Side-chain replacements in a nanobody against a PilZ domain protein

The target was a PilZ domain-containing protein from Methylobacterium.

Target sequence: MTEDRRGAFRKNAFTFGTLLLACGEVGCLVWDATETGAQIEVENDQAVPDRFPIRLTDGADPRKAAVAWRKSRRIGVAFEG

Starting nanobody, numbered sequentially along its chain: EVQLVESGGGLVQPGGSLRLSCAASGFIGRDSILSWVRQAPGKGLEWVATIILLVPHTDYVDSVKGRFTISRDNAKKSLYLQMNSLRAEDTAVYYCAKIDFDSGELESRGQGTLVTVSS

Here is the predicted structure of the unmutated complex.
Amino acid sequence: MTEDRRGAFRKNAFTFGTLLLACGEVGCLVWDATETGAQIEVENDQAVPDRFPIRLTDGADPRKAAVAWRKSRRIGVAFEG
Amino acid sequence: EVQLVESGGGLVQPGGSLRLSCAASGFIGRDSILSWVRQAPGKGLEWVATIILLVPHTDYVDSVKGRFTISRDNAKKSLYLQMNSLRAEDTAVYYCAKIDFDSGELESRGQGTLVTVSS
């Protein structure tokens, strides 16, 4: 019997990120991050301002993000700086 | 230290349905990645479905999309796999697993529950 040791979930284009909002820190999924932008996924009804600091991974320094588009729980952002 | 126990497997005819359950002991946080995987006789482990609890986010292997639904209850006590329109090729031992984010490997899994789809 052969077992695949790489595990069950192979999509590795996301990280657990944190939005640093006035209301407090809010968890998110960060998809498809590049040097210039990312797509994030948030809970339903989470208010996200047009500009906000985001930690792209646990322990990372915050980056300034600006919203480029919004679609349901998905938000496209561009990094400033 | 999370222990997982699967149940709900059995014998079912093609086109039938089953709901698998996975009971977890211990804490399952919102940053957890949980999956169902399966192993058909003489085959390797195949990923079936994943839920990332935070938002939540779900994903499925193409062969089960539209037929299977991964979910959890509101109290975060159980993980489920609703399997509809079952086919002979779905015959396998099904395992519930917690996935380590950094490595992508199974952090823990249960003993499995057998699903047999046969006339």

All structures and binding effects here were computed rather than measured, and the predictions may be mistaken.

1. The first mutant changed Phe101 to Tyr in the binder's CDR3 loop, and by the model it was more likely to bind than the start. Phe101 had rested against the target's Phe14, Thr15 and Phe16. Tyrosine stayed against both phenylalanines and added a hydrogen bond to the Phe14 backbone, so its hydroxyl probably helped anchor a ring that already suited this aromatic patch. This mutant became the template, the design on which further replacements were made.

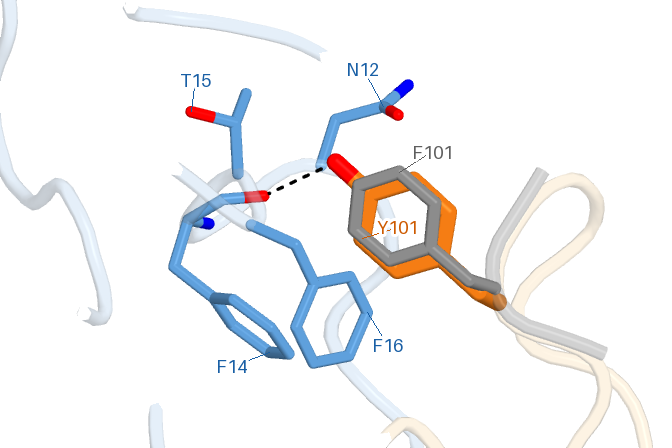
Phe101 to Tyr beside target Phe14, Thr15 and Phe16, with the old side chain in gray, the new one in orange and the target's residues in blue. These views use one predicted model apiece and draw its polar contacts as dashes; only those that persist from model to model count as bonds in the text.

2. Changing Val55 to Tyr in CDR2 made predicted binding far less likely than for the template. The compact, branched valine had fitted against the target's Leu29, Glu41 and Val42. The mutant could not be placed reliably on the target, which suggested that a long aromatic side chain was too much for this spot.

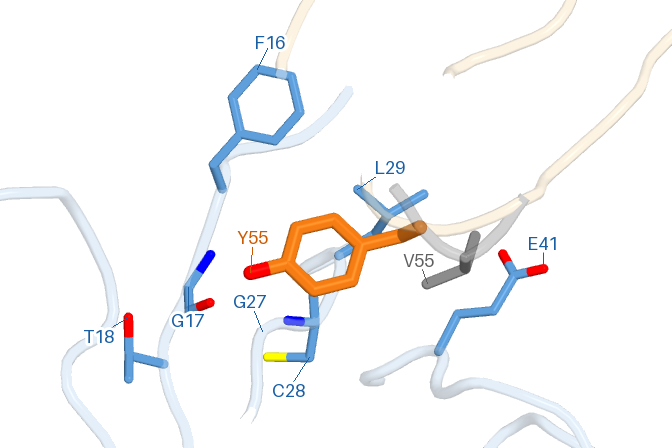
Val55 to Tyr, overlaid on the template's pose, near target Phe16, Leu29 and Glu41.

3. Ser35 to Val in CDR1 came with Tyr101 to Trp in CDR3, and the model judged the pair much less likely to bind. Ser35 had only grazed the target's Ala8, and valine made no lasting contact. Tryptophan spread across target Phe9, Phe14, Thr15 and Phe16 but lacked tyrosine's hydrogen bond. That bond may have mattered more than broad coverage, although Val35 could also have been responsible.

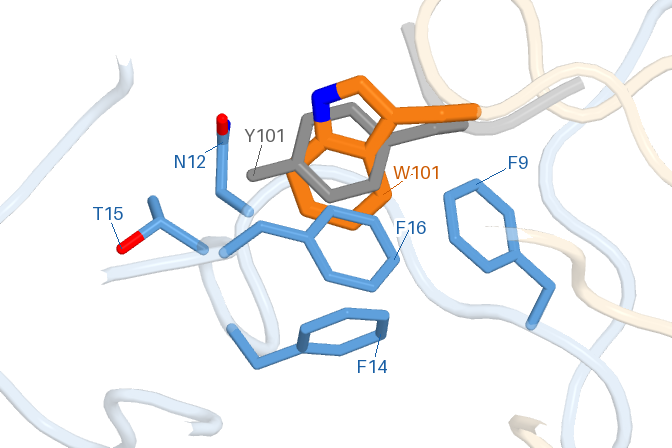
Tyr101 to Trp among target Phe9, Phe14, Thr15 and Phe16.

4. With Tyr101 to Met and Asp102 to Met, neighbors in CDR3, the nanobody was far less likely to bind in the model. Tyr101 had supplied a ring and a hydrogen bond at the target's Phe14, while Asp102 had just brushed target Lys11. No dependable complex emerged. Flexible methionine has neither ring nor hydroxyl, a plausible cost at position 101, but the replacements were not tested separately.

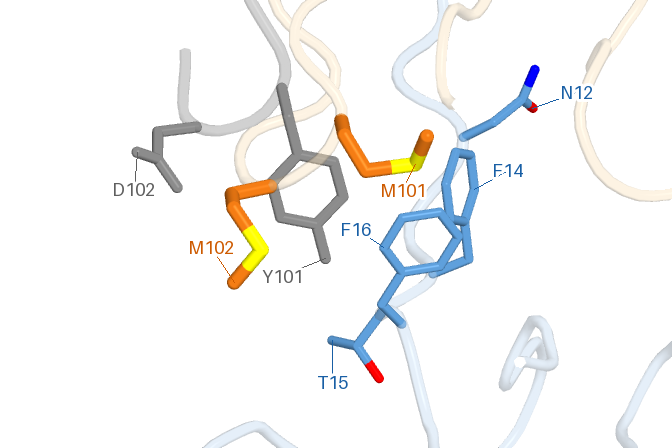
Tyr101 to Met and Asp102 to Met, with target Asn12, Phe14, Thr15 and Phe16.

5. A single CDR2 replacement, Val55 to Trp, sharply lowered the modelled likelihood of binding. Valine's fit against target Leu29, Glu41 and Val42 gave way to an uncertain placement of the whole binder. Taken with the tyrosine mutant, this pointed to limited room at position 55.

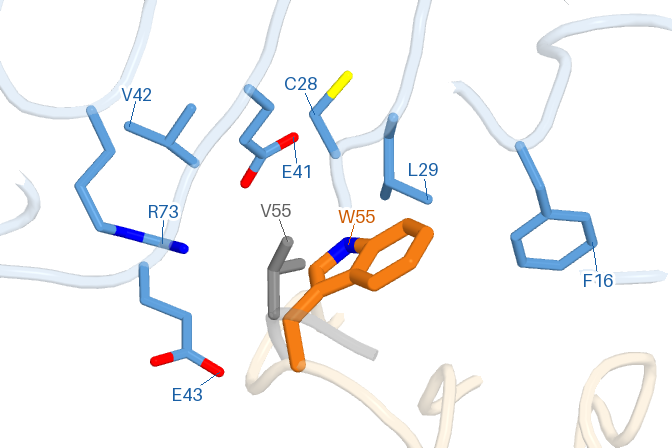
Val55 to Trp, overlaid on the template's pose, near target Leu29, Glu41, Val42 and Glu43.

6. The next mutant combined Asp31 to Arg in CDR1 with Glu105 to Arg in CDR3 and was predicted to be much less likely to bind. Asp31 had leaned on the target's Phe16, whereas Glu105 had no regular partner on the target. Reversing both charges made the binder considerably more positive, but without a trustworthy structure the contacts offered no explanation.

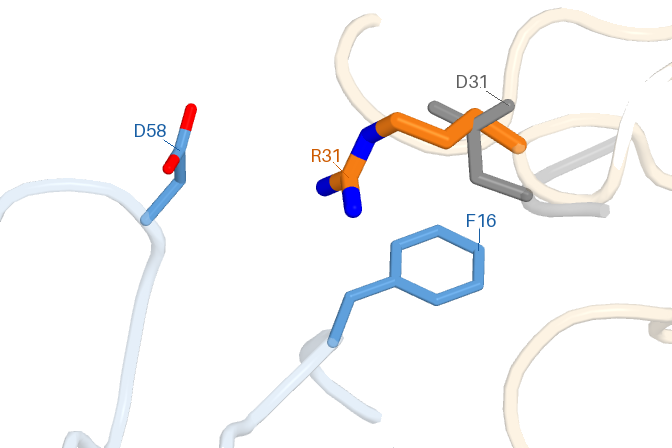
Asp31 to Arg, superimposed on the template's pose, beside target Phe16 and Asp58.

7. Leu54 to Phe in CDR2, together with Asp102 to Thr in CDR3, left the binder far less likely to bind, by the model. Leu54 had nestled against target Phe16, Gly27, Cys28 and Leu29, and Asp102 had lightly met target Lys11. The mutant's position was unresolved. A rigid ring may have fitted that strand surface less well than leucine, though the threonine could have contributed.

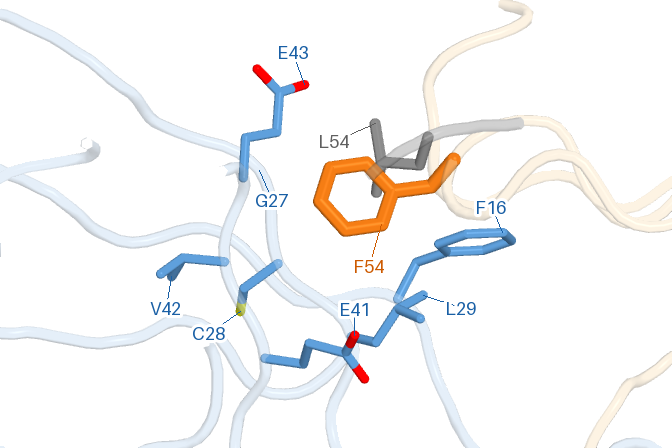
Leu54 to Phe beside target Phe16, Gly27, Cys28 and Leu29.

8. Two CDR2 replacements, Val55 to His and Asp59 to Asn, gave a mutant that the model found much less likely to bind. It had no convincing docked arrangement. Asp59 had made no stable contact, so suspicion fell mainly on position 55, where another ring replaced the valine that had sat against target Leu29, Glu41 and Val42.

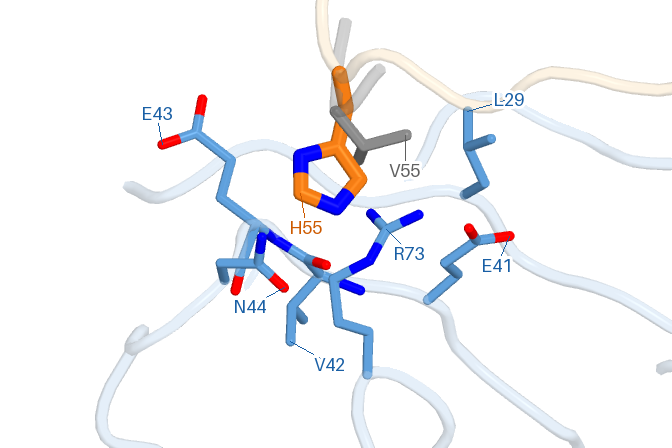
Val55 to His, overlaid on the template's pose, near target Leu29, Glu41, Val42 and Arg73.

9. After Ile33 to Tyr in CDR1, binding was computed to be far less likely. Isoleucine had made a nonpolar contact with the target's Phe14, and the tyrosine mutant found no clear position. The larger, more polar side chain may have been hard to accommodate, even beside an aromatic target residue.

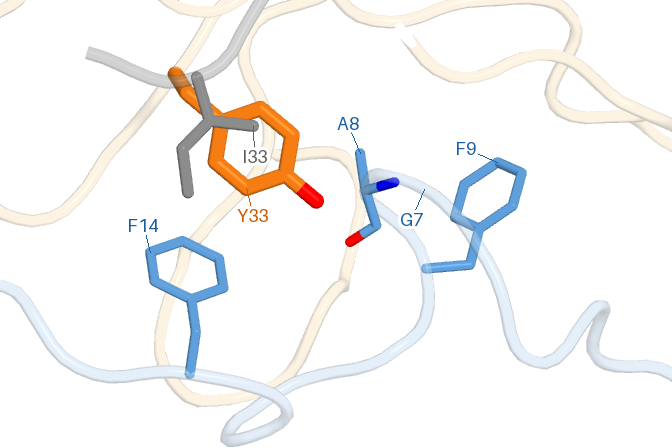
Ile33 to Tyr, superimposed on the template's pose, with target Ala8, Phe9 and Phe14.

10. His57 to Ile in CDR2 was paired with Leu106 to Asn in CDR3, and the predicted chance of binding fell steeply. His57 had lain against target Leu29, Trp31 and Glu41 and hydrogen-bonded to that glutamate, while Leu106 had no consistent contact. The new complex was too uncertain to interpret, but isoleucine's side chain cannot form hydrogen bonds, which may account for part of the drop.

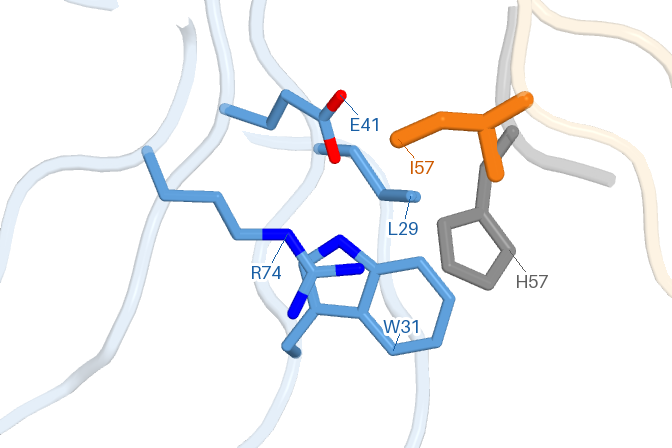
His57 to Ile beside target Leu29, Trp31, Glu41 and Arg74.

11. A mutant carrying Asp31 to Arg and His57 to Arg was much less likely to bind, according to the model. The old residues had touched target Phe16 and the Leu29, Trp31 and Glu41 patch, respectively, and no new contacts could be assigned. Arginine can pair with glutamate in principle, but its long chain may have been a poor substitute for histidine's compact ring.

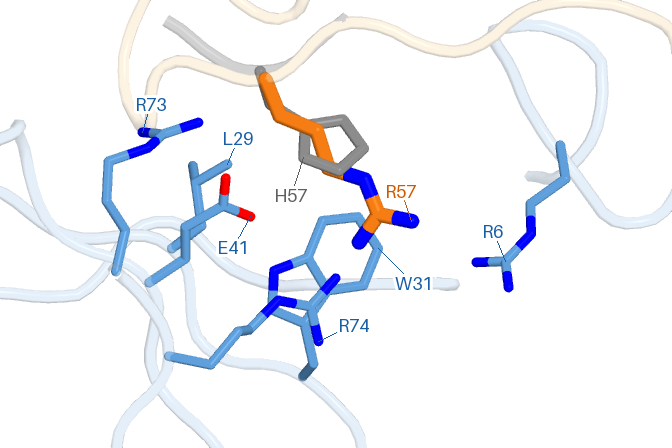
His57 to Arg, overlaid on the template's pose, near target Trp31, Glu41, Arg73 and Arg74.

12. Making Val55 to Arg and His57 to Val together left modelled binding far less likely. Both original CDR2 residues had contacted the target's Leu29 and Glu41, and the mutant had no well-defined binding mode. It put a long, charged side chain where bulk already seemed unwelcome and removed histidine's hydrogen-bonding group. Either might have been enough.

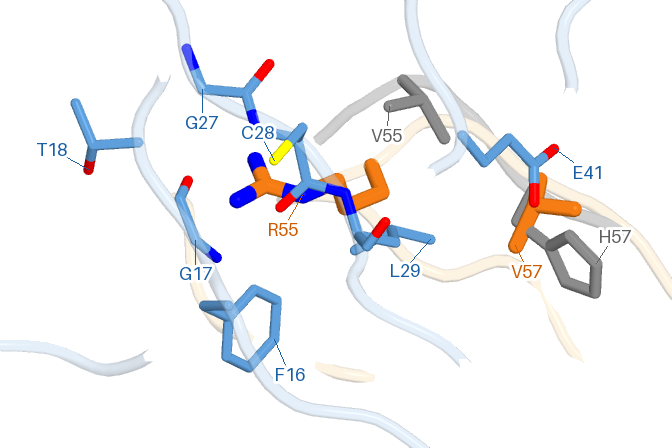
Val55 to Arg and His57 to Val, superimposed on the template's pose, with target Phe16, Leu29 and Glu41.

13. The model rated Asp31 to Arg in CDR1 plus Ile99 to Gly in CDR3 as much less likely to bind. Asp31 had met target Phe16, and Ile99 had rested on target Ala8. The mutant could not be docked with any certainty. Glycine removes a hydrophobic side chain and frees the backbone, so it may have loosened the base of CDR3, though its effect was not isolated.

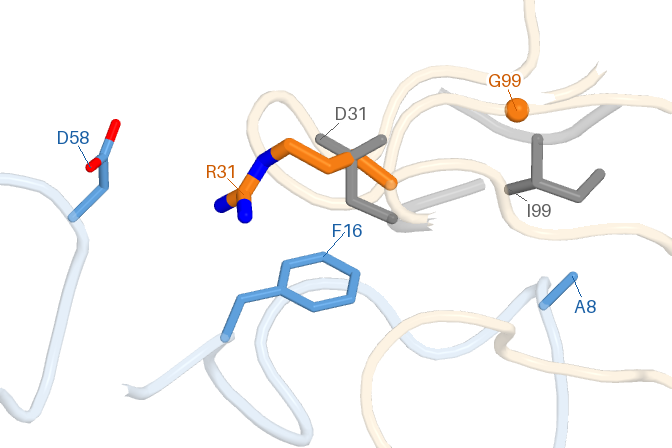
Asp31 to Arg and Ile99 to Gly, overlaid on the template's pose, with target Ala8, Phe16 and Asp58.

14. Pro56 to Gly in CDR2 and Leu106 to Ile in CDR3 made the nanobody more likely to bind, by the model. Proline's backbone had hydrogen-bonded to target Arg73, which glycine only skimmed, and position 106 had no steady contact before or after. The binder shifted, however. Its Val55 took over the backbone bond to Arg73 and reached target Cys28, its Arg72 formed a salt bridge with target Glu43, and its Leu54 lost touch with target Leu29. A more flexible CDR2 may have allowed this resettling, although Ile106 could have helped indirectly. Both replacements entered the template.

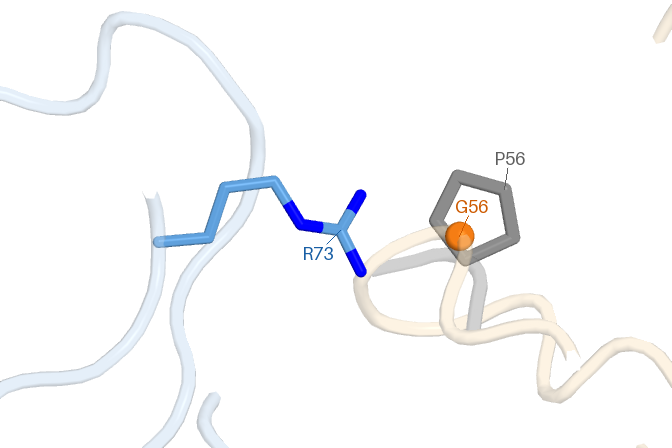
Pro56 to Gly beside target Arg73.

15. On this template, His57 to Glu in CDR2 with Gly104 to Glu in CDR3 was predicted to be far less likely to bind. His57 had still been hydrogen-bonded to target Glu41 beside Leu29 and Trp31, and Gly104 had made glancing contact with target Arg5 and Phe9. No reliable structure resulted, but a glutamate at 57 would be expected to repel Glu41.

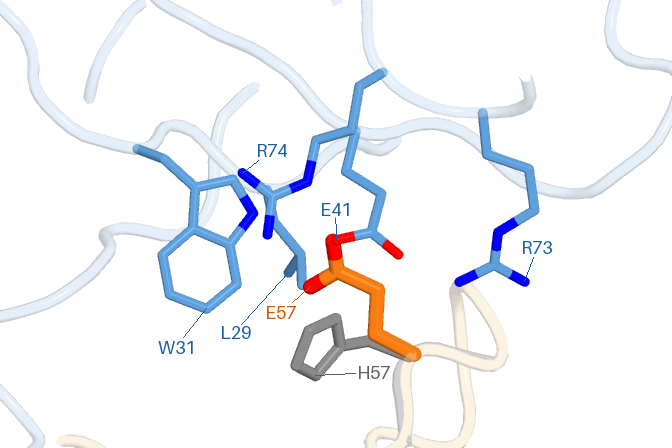
His57 to Glu, superimposed on the template's pose, near target Leu29, Trp31 and Glu41.

16. Asp31 to Arg in CDR1 was combined with Gly56 to Asp in CDR2, and the model found the mutant more likely to bind. Arg31 kept the contact with target Phe16 and added a salt bridge to target Asp58. Asp56 sat close to the similarly charged target Glu43, which lost its salt bridge to the binder's Arg72 but gained contact with the binder's Val55. The new charge pair may have outweighed that repulsion, though neither replacement was tested alone. The result also suggested that the earlier Arg31 mutants had suffered from their other replacements or their different template. Arg31 and Asp56 were carried forward.

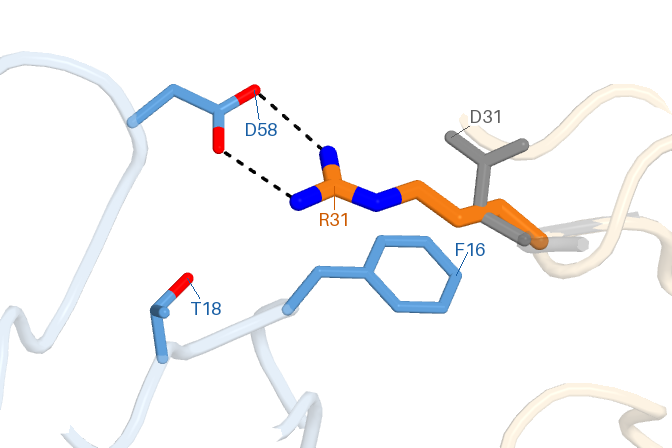
Asp31 to Arg with target Phe16, Thr18 and Asp58.

17. With Leu54 to Ala and His57 to Tyr in CDR2, predicted binding became much less likely. Alanine still reached target Phe16 but gave up leucine's contacts with Gly27 and Cys28. Tyrosine covered target Leu29, Trp31 and Glu41 as histidine had, yet made no hydrogen bond to Glu41. The binder also moved, and its Tyr101 lost a contact that it had made with target Phe9 in the template. Thinner packing and the missing bond could both have contributed.

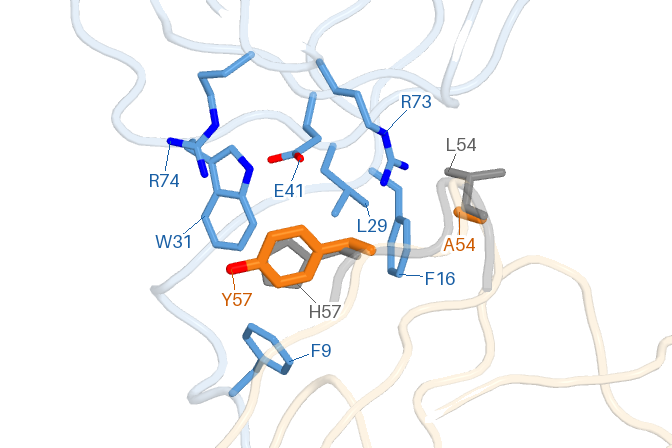
Leu54 to Ala and His57 to Tyr, with target Phe16, Leu29, Trp31 and Glu41.

18. Arg31 to Ser in CDR1 and Asp59 to Tyr in CDR2 produced a mutant far less likely to bind, by the model. In the template, Arg31 had engaged target Phe16 and Asp58, and Asp59 had come to rest on target Gly7. The mutant's placement was uncertain. Serine cannot make the salt bridge and tyrosine added bulk, so either replacement might explain the result. The template was kept.

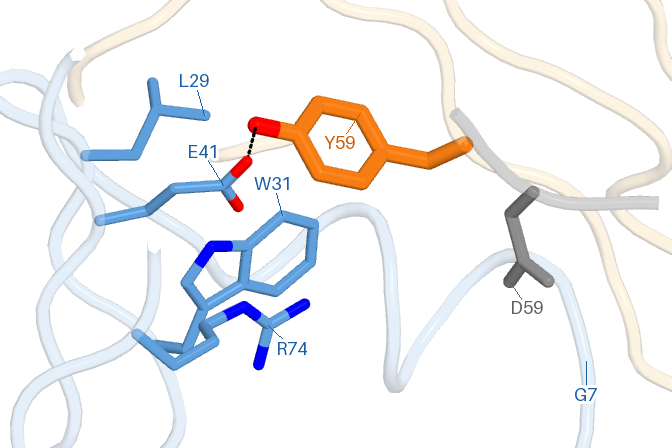
Asp59 to Tyr near target Gly7, Trp31, Glu41 and Arg74.

The best design overall was mutant 16, which the model rated far more likely to bind than the start. It differed from the starting nanobody by Asp31 to Arg, Pro56 to Asp (by way of glycine), Phe101 to Tyr and Leu106 to Ile, and its interface was predicted with confidence.

Final sequence: EVQLVESGGGLVQPGGSLRLSCAASGFIGRRSILSWVRQAPGKGLEWVATIILLVDHTDYVDSVKGRFTISRDNAKKSLYLQMNSLRAEDTAVYYCAKIDYDSGEIESRGQGTLVTVSS

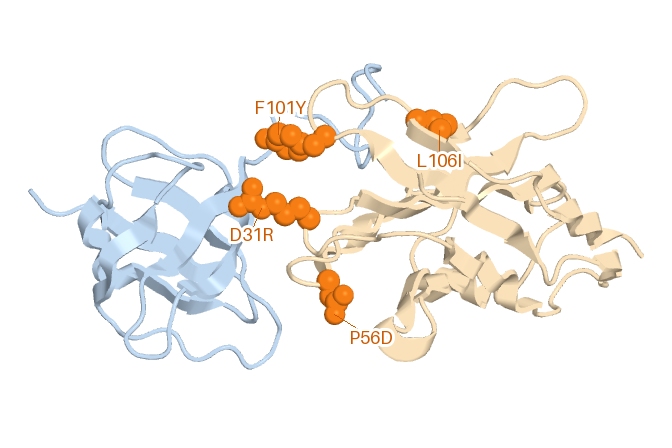
The whole final complex, with the target in pale blue, the binder in pale orange and the side chains that differ from the start as orange spheres.

Against this target, the predictions favored closely fitted nonpolar contacts supported by well-placed polar bonds. At the target's aromatic patch of Phe9, Phe14 and Phe16, they preferred tyrosine at binder position 101, where it offered both a ring and a hydrogen bond to the Phe14 backbone. The binder's Ile33, Ile52 and Ile99 added hydrophobic contact around that patch, and its framework Trp47 lay against target Met1, Gly7 and Ala8. Arginine at binder position 31 appeared to suit the patch's edge, touching Phe16 while pairing with target Asp58.

Around the target's Gly27 to Trp31 strand and Glu41, CDR2 carried the interface. The favored designs kept a medium-sized aliphatic leucine at 54, a compact valine at 55 and a histidine at 57 that both filled space and hydrogen-bonded to Glu41. Position 56 was more permissive, accepting glycine and aspartate in mutants with better predicted binding.

The predictions argued most directly against large aromatic side chains at binder position 55 and tyrosine at 33, since those replacements were made alone. Paired replacements suggested, less firmly, avoiding any substitute for His57, phenylalanine or alanine at 54, glycine at 99, and tryptophan or methionine at 101.